A minibinder against colicin

The target was a colicin from Pseudomonadota, possibly a single domain of it, with the sequence: MKIPDWLLLALWRSMIGEVYSDIRAVAVSLSEERQLTIRYYLDREPTDFDWESLEVVATNLSAQIGTDKIAHVELECEFSDLPVGKLDFMDGVVYSRREYDMPQ

The starting binder had the sequence: SAARILELIQQLQAAVDAKDEARQKEIVEQLLAELPNSKEYQRMHRIGRLHLRYLEMAKTAGPGEKAVLQVLRKALANRWFSSHAHIIKKRNQ

Computed backbone of the complex, before any changes:
Amino acid sequence: MKIPDWLLLALWRSMIGEVYSDIRAVAVSLSEERQLTIRYYLDREPTDFDWESLEVVATNLSAQIGTDKIAHVELECEFSDLPVGKLDFMDGVVYSRREYDMPQ
Amino acid sequence: SAARILELIQQLQAAVDAKDEARQKEIVEQLLAELPNSKEYQRMHRIGRLHLRYLEMAKTAGPGEKAVLQVLRKALANRWFSSHAHIIKKRNQ
Repeated sequence: MKIPDWLLLALWRSMIGEVYSDIRAVAVSLSEERQLTIRYYLDREPTDFDWESLEVVATNLSAQIGTDKIAHVELECEFSDLPVGKLDFMDGVVYSRREYDMPQ
Repeated sequence: SAARILELIQQLQAAVDAKDEARQKEIVEQLLAELPNSKEYQRMHRIGRLHLRYLEMAKTAGPGEKAVLQVLRKALANRWFSSHAHIIKKRNQ
């Protein structure tokens, strides 16, 4: 399953100015009932800051699209130390931090 | 109660539509005081804190930034309603 282009564009616009270095990836799923899940994968345990950041993204998205396209947005934050290729990207990834060949 | 929280959310939506920032602050503070302090309401508490942040930012914002903040607060009014409706829906299942 793939996320539609209109949603991908809206998600990208919603994340402008909101991405920070602790976010490893942002994955999404969209159900047939038009329930969107947005998940942050973080490189440390989530705090209130991360949950609030994700709520900002959801608010930005709601400012762009109507409820006839997305009925509800579920939010998820989780820490993972898995290699990026092992992360569950659900229906698609909308952001992925560069993690290869990084300076120490 | 659920009915009381819904009434406050409806009043908040009206205050947002009216661009009445002082009224919005009053209602959001009352919502934050009355919302249960439980895990299932954590998201609504975050929405409330964000609403207060946007109101505070608007105090020193120029006209363009104020217009953006009003759009965001209108989107937040819908987020308030959706989040509360979702809790009620889950309880009825």

All structures and outcomes described here were predicted by computation, and none was checked by experiment.

The first candidate changed the binder's Arg43 to Tyr, Tyr54 to Val and His86 to Arg. According to the prediction, this made the binder far worse at holding the target. Arg43 had formed a salt bridge with the target's Glu55 and a hydrogen bond to its backbone at Val73. His86 had rested against the target's His72 and hydrogen-bonded to its Glu74, while Tyr54 only grazed its Val56. The candidate could not be placed reliably on the target, so no single substitution could be blamed, and the starting sequence remained the working design.

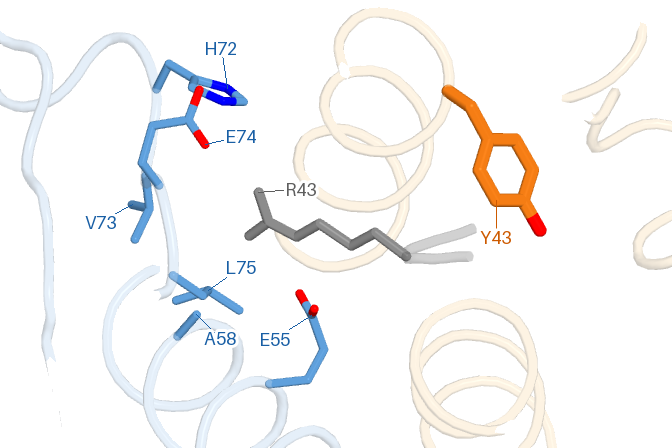
Arg43 to Tyr, overlaid on the earlier pose, with the old side chain in gray, the new in orange, and target residues including Glu55, Val73 and Leu75 in blue. Each close-up shows one of several predicted models, with close polar atoms joined by dashes; the text goes by what most predictions agree on, which may be fewer bonds.

The second candidate changed Arg53 to Asn and Arg79 to Met. Once these substitutions were made, the binder was expected to grip about as tightly as the working design. Salt bridges from position 53 to the target's Glu52 and from position 79 to its Glu55 disappeared. However, Met79 still lay against the target's Ala58 and Thr59 and reached Ser62, and the binder's Arg46 took up the pairing with Glu55, which may have offset the losses. Neither substitution was kept.

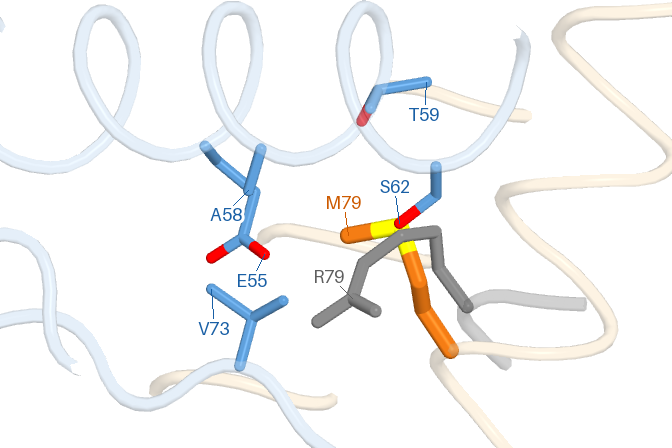
Arg79 to Met, with the target's Glu55, Ala58, Thr59 and Ser62.

With Arg53 to Lys and Val68 to Glu, the third candidate held the target far more firmly in the model. Lys53 preserved the salt bridge to the target's Glu52 and also packed against that residue, and the binder's Asn78 gained contact with the target's Thr67. Position 68 had no lasting contact before or after. Lysine may have fitted beside Glu52 better than the longer arginine, although its effect was not separated from that of Glu68. This candidate became the working design.

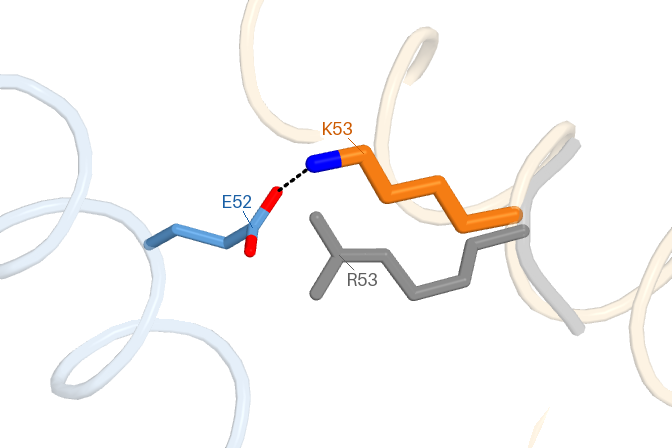
Arg53 to Lys, with the target's Glu52.

The fourth candidate, Ile47 to Arg with Ala75 to Ser, appeared to compromise predicted binding severely. Arg47 added a salt bridge to the target's Glu55, but the binder's Arg43 stopped packing on that residue, and Lys53 and Asn78 also lost their packing. Ala75 had sat against the target's Ser62 and Ala63, whereas Ser75 kept only Ala63 and hydrogen-bonded to the backbone of Thr59. The new polar contacts may not have repaid the disturbed packing and the cost of stripping water from polar groups. The candidate was set aside.

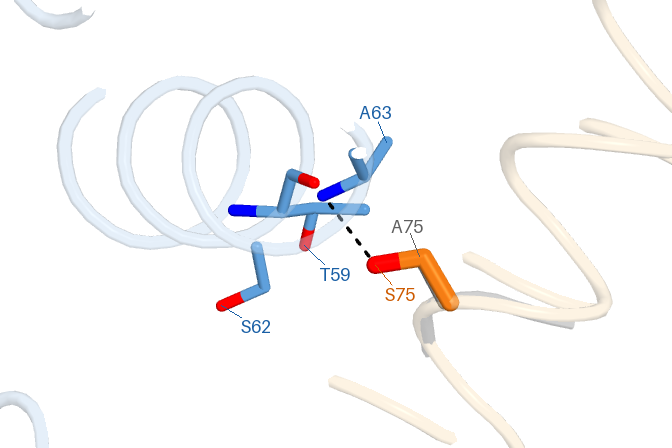
Ala75 to Ser, with the target's Thr59, Ser62 and Ala63.

The fifth candidate combined Ser38 to Thr, Arg73 to Met and Arg91 to Glu. By the prediction, it was no better or worse at holding the target. Position 38 lay in a loop and the other two in the binder's fourth helix, and none engaged the target steadily in either form. An added contact between the binder's Arg79 and the target's Ser62 brought no evident benefit, and the working design stood.

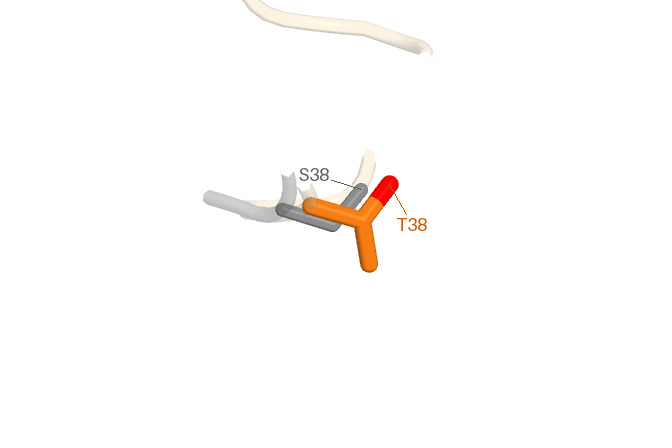
Ser38 to Thr, with no target residue near enough to be shown.

Once Lys53 was changed to Gln and Leu76 to Ala, the sixth candidate was expected to grip far more loosely than the working design. Neutral Gln53 lost both the salt bridge and the packing with the target's Glu52, and the small Ala76 scarcely reached the target's Thr59, on which leucine had rested. The binder's Arg49 paired with Glu52 instead, and its Leu50 and Arg79 made new contacts with Thr59, apparently without making up the difference. Either substitution could have been responsible, and both were dropped.

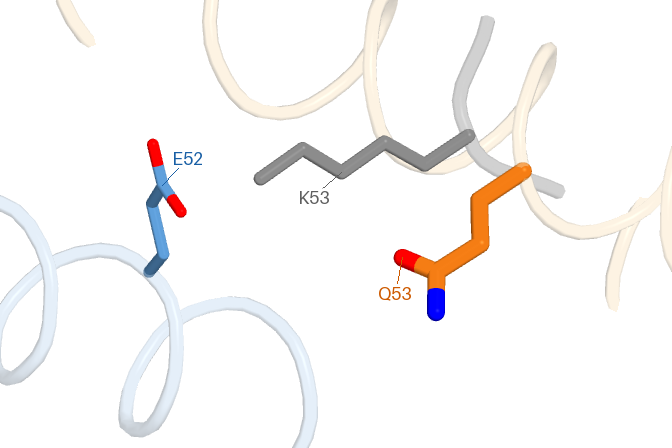
Lys53 to Gln, with the target's Glu52.

With Leu50 to Phe and His86 to Gln, the seventh candidate was modelled as holding the target much less firmly. Leu50, in the third helix, had lain against the target's Glu55 and Val56. Phenylalanine kept those contacts and spread onto Glu52, while the binder's Lys53 lost its hold there, suggesting that the ring crowded out its neighbor. New salt bridges from the binder's Arg46 and Arg49 did not rescue the candidate. Gln86 still met the target's His72, though it may have shared in the loss. Neither change was retained.

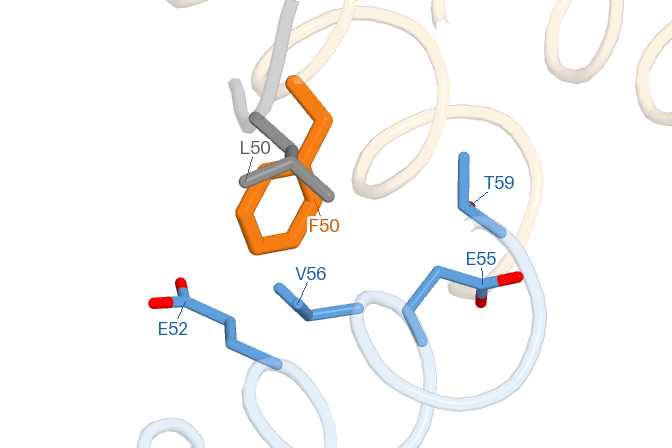
Leu50 to Phe, with the target's Glu52, Glu55, Val56 and Thr59.

In the eighth candidate, Leu50 to Val and Leu72 to His appeared to weaken computed binding greatly. The shorter Val50 reached the target's Val56 but no longer its Glu55, and the binder's Lys53 ceased packing on the target's Glu52. His72 packed against and hydrogen-bonded to the target's Asn60, which leucine had only brushed. A larger and a smaller residue at position 50 had now both accompanied losses, hinting that leucine's size suited the site, although neither was tested alone. The working design was unchanged.

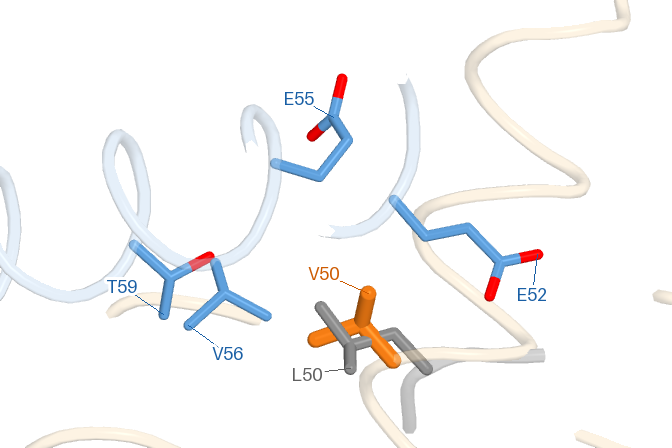
Leu50 to Val, with the target's Glu52, Glu55, Val56 and Thr59.

The ninth candidate changed Gln11 to Glu and Lys53 to Gln. According to the prediction, it was far worse at holding the target. Position 11, in the first helix, had no stable contact either way. Gln53 again let go of the target's Glu52, and the binder's Asn78 left the target's Thr67. Because Leu76 was intact this time, the result pointed more directly to the lysine, though an effect of the added charge at position 11 could not be excluded. The candidate was discarded.

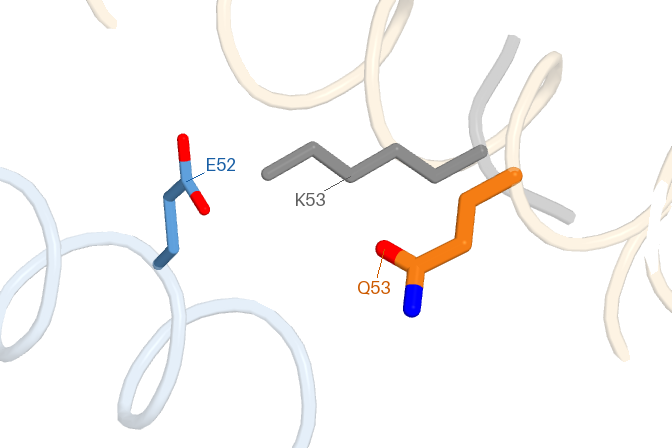
Lys53 to Gln, beside the target's Glu52.

The tenth candidate changed Arg43 to Gln, Arg73 to Met and Ser83 to Asn. Once these were made, the binder was expected to grip more tightly than the working design. Gln43 replaced arginine's salt bridge to the target's Glu55 with a hydrogen bond and gave up its other contacts. The binder's Arg79 took over the hydrogen bond to the target's Val73 backbone and also reached its Ser62. Asn83 only skimmed the target's His72, and Met73 made no steady contact. A smaller, neutral residue at 43 may have eased crowding among the arginines around Glu55, but this was not isolated. All three substitutions entered the working design.

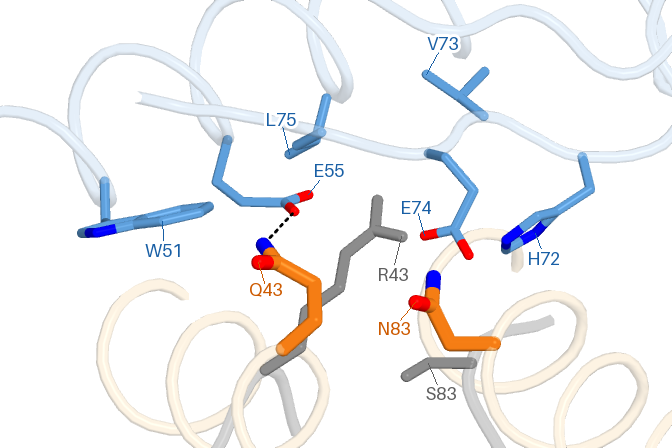
Arg43 to Gln and Ser83 to Asn, with target residues including Glu55, His72, Val73 and Leu75.

With Arg46 to Lys, Leu72 to Phe and Leu76 to Asn, the eleventh candidate held the target far less firmly in the prediction. Arg46 had lain against the target's Trp51, Leu76 against its Thr59, and Leu72 lightly against its Thr59 and Asn60. No dependable bound arrangement emerged, so any explanation rested on chemistry alone: lysine lacks the flat guanidinium group that suits a tryptophan ring, and asparagine is a poor substitute for leucine's nonpolar surface. None of the three was kept.

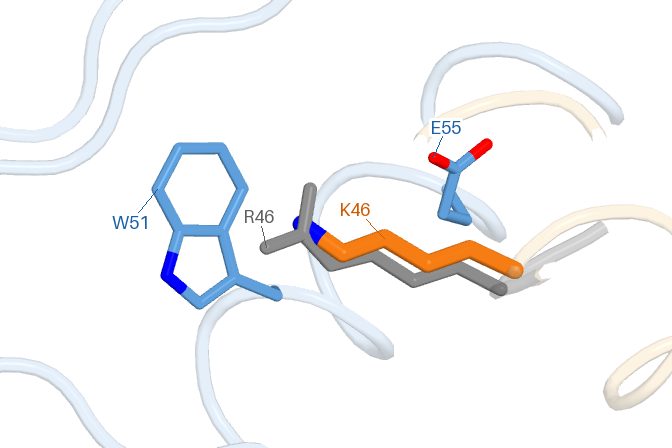
Arg46 to Lys, with the target's Trp51 and Glu55.

The twelfth candidate, Ser38 to Thr with Gln70 to Asn, appeared neutral for predicted binding. Both were conservative substitutions at positions with no persistent target contact before or after, which was consistent with the outcome. They were not carried forward.

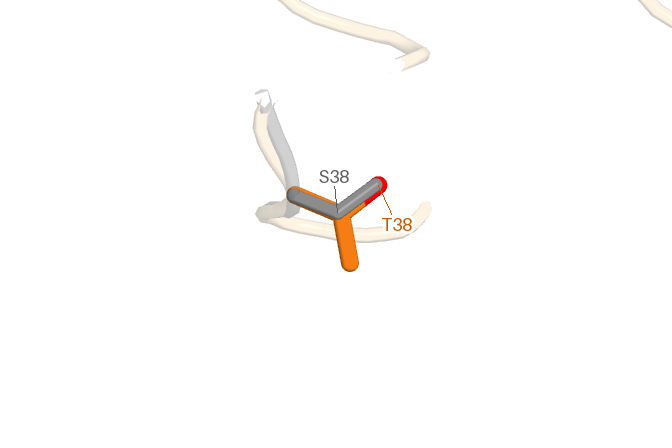
Ser38 to Thr, with no target residue close enough to appear.

The thirteenth candidate changed Tyr54 to Phe, Leu76 to Tyr and Ser82 to Asn. By the prediction, these made the binder much worse at holding the target. Tyr54 had only grazed the target's Val56, and Ser82 its Ala71 and His72, whereas Leu76 had packed against its Thr59. A bulky tyrosine at 76 was therefore a plausible cause, but the candidate's position on the target was too uncertain to confirm it. The working design stood.

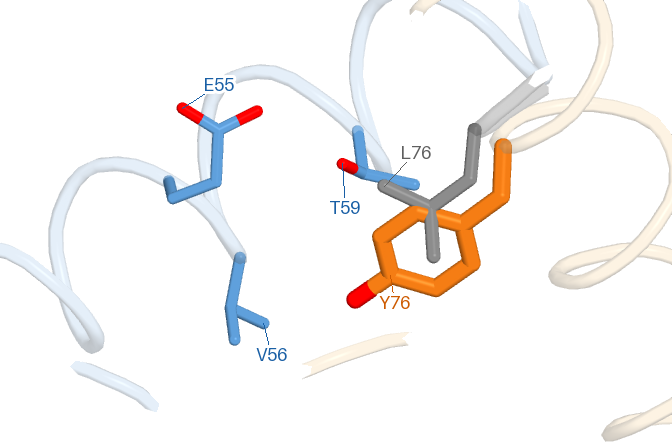
Leu76 to Tyr, with the target's Glu55, Val56 and Thr59.

Once Lys53 was changed to Asn and Val71 to Met, the fourteenth candidate was expected to grip more loosely than the working design. Asn53 lost the salt bridge and packing with the target's Glu52, which paired with the binder's Arg49 instead. Position 71 stayed in marginal contact with the target's Ala63. Asparagine had been tolerated in the second candidate, but there it replaced an arginine that supplied only the salt bridge. This suggested that lysine's value lay in combining charge with close packing. The candidate was not kept.

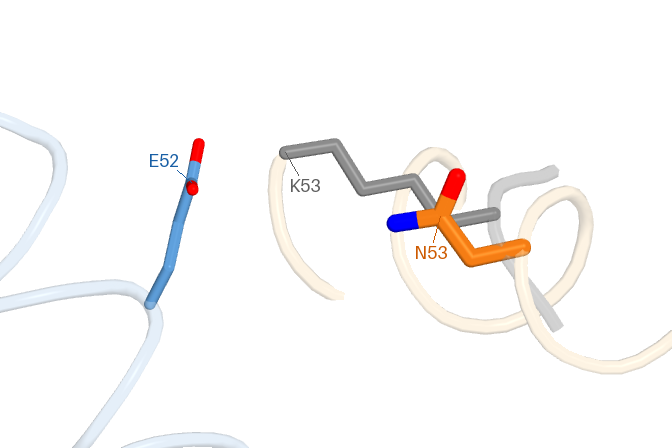
Lys53 to Asn, with the target's Glu52.

With Arg79 to Met and His86 to Tyr, the fifteenth candidate was computed to hold the target far less firmly. Met79 lay along the target's Ala58, Thr59 and Ser62 but could not keep arginine's bonds to Glu55 and the Val73 backbone. Tyr86 stayed against the target's His72 while exchanging a hydrogen bond to Glu74 for one to Gln35. The binder shifted on the target, and its Lys53 lost its packing. Since Met79 had been tolerated earlier, Tyr86 was a likely contributor, although Arg79 may have mattered more once Arg43 was gone. Both substitutions were dropped.

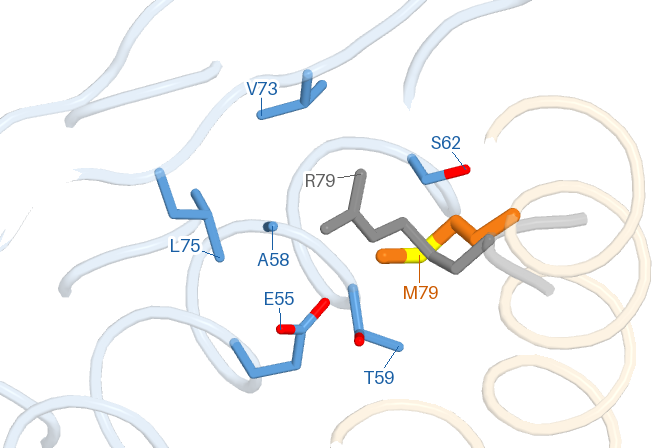
Arg79 to Met, with target residues including Glu55, Ala58, Thr59, Ser62 and Val73.

The sixteenth candidate, Glu65 to Arg with Trp80 to Leu, appeared to boost predicted binding. Neither position touched the target steadily before or after, so their own contacts did not explain the gain. Elsewhere, the binder's Arg46 gained packing and a salt bridge with the target's Glu55, Gln43 traded its hydrogen bond to that residue for packing, and Ile47 lost contact with it. The binder's Arg79 also released the target's Val73 backbone. A small repositioning of the helices, or a more positive charge near an acidic target, might have been responsible. Both substitutions were kept.

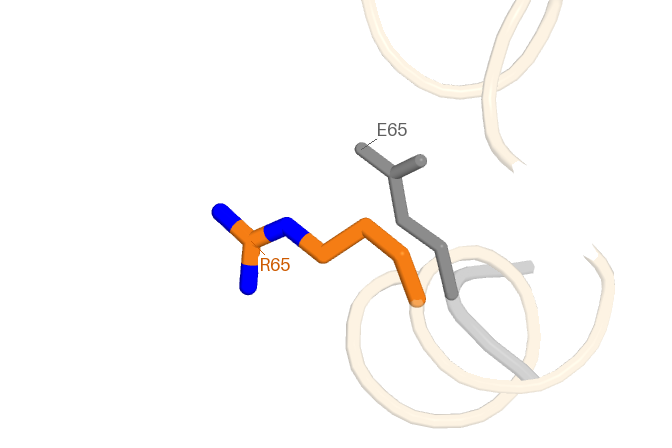
Glu65 to Arg, with no target residue near enough to be drawn.

This candidate was the best overall, with a confidently modelled interface and far better predicted binding than the start. It carried Arg43 to Gln, Arg53 to Lys, Glu65 to Arg, Val68 to Glu, Arg73 to Met, Trp80 to Leu and Ser83 to Asn, giving the sequence: SAARILELIQQLQAAVDAKDEARQKEIVEQLLAELPNSKEYQQMHRIGRLHLKYLEMAKTAGPGRKAELQVLMKALANRLFSNHAHIIKKRNQ

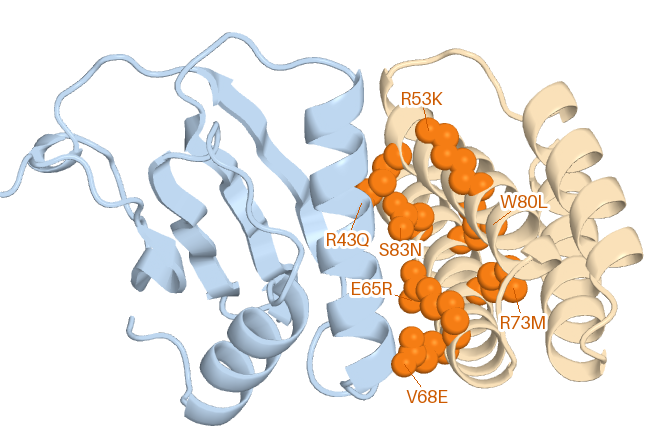
The final complex, with the target in pale blue, the binder in pale orange, and side chains that differ from the start as orange spheres.

The predictions favored a binder whose third and fourth helices covered the target helix from Trp51 to Ala63, meeting its glutamates with side chains that both paired and packed. On the binder, that meant Lys53 for the target's Glu52, Arg46 for its Trp51 and Glu55, and Arg79 for its Glu55 and the surface out to Ser62, with a neutral glutamine sufficing at position 43. They also favored nonpolar residues of matched size, with Leu50 against the target's Val56, Leu72 and Leu76 against its Thr59, and the small Ala75 against its Ser62 and Ala63. The binder's His86 covered the target's His72 on a nearby strand.

The predictions disfavored replacing Lys53 with a neutral amide, resizing Leu50, exchanging Leu76 for a small, polar or aromatic residue, and replacing Leu72 or His86. Added salt bridges and hydrogen bonds did not reliably help when existing packing was lost. Because every candidate carried several substitutions, these preferences remained inferences about individual positions.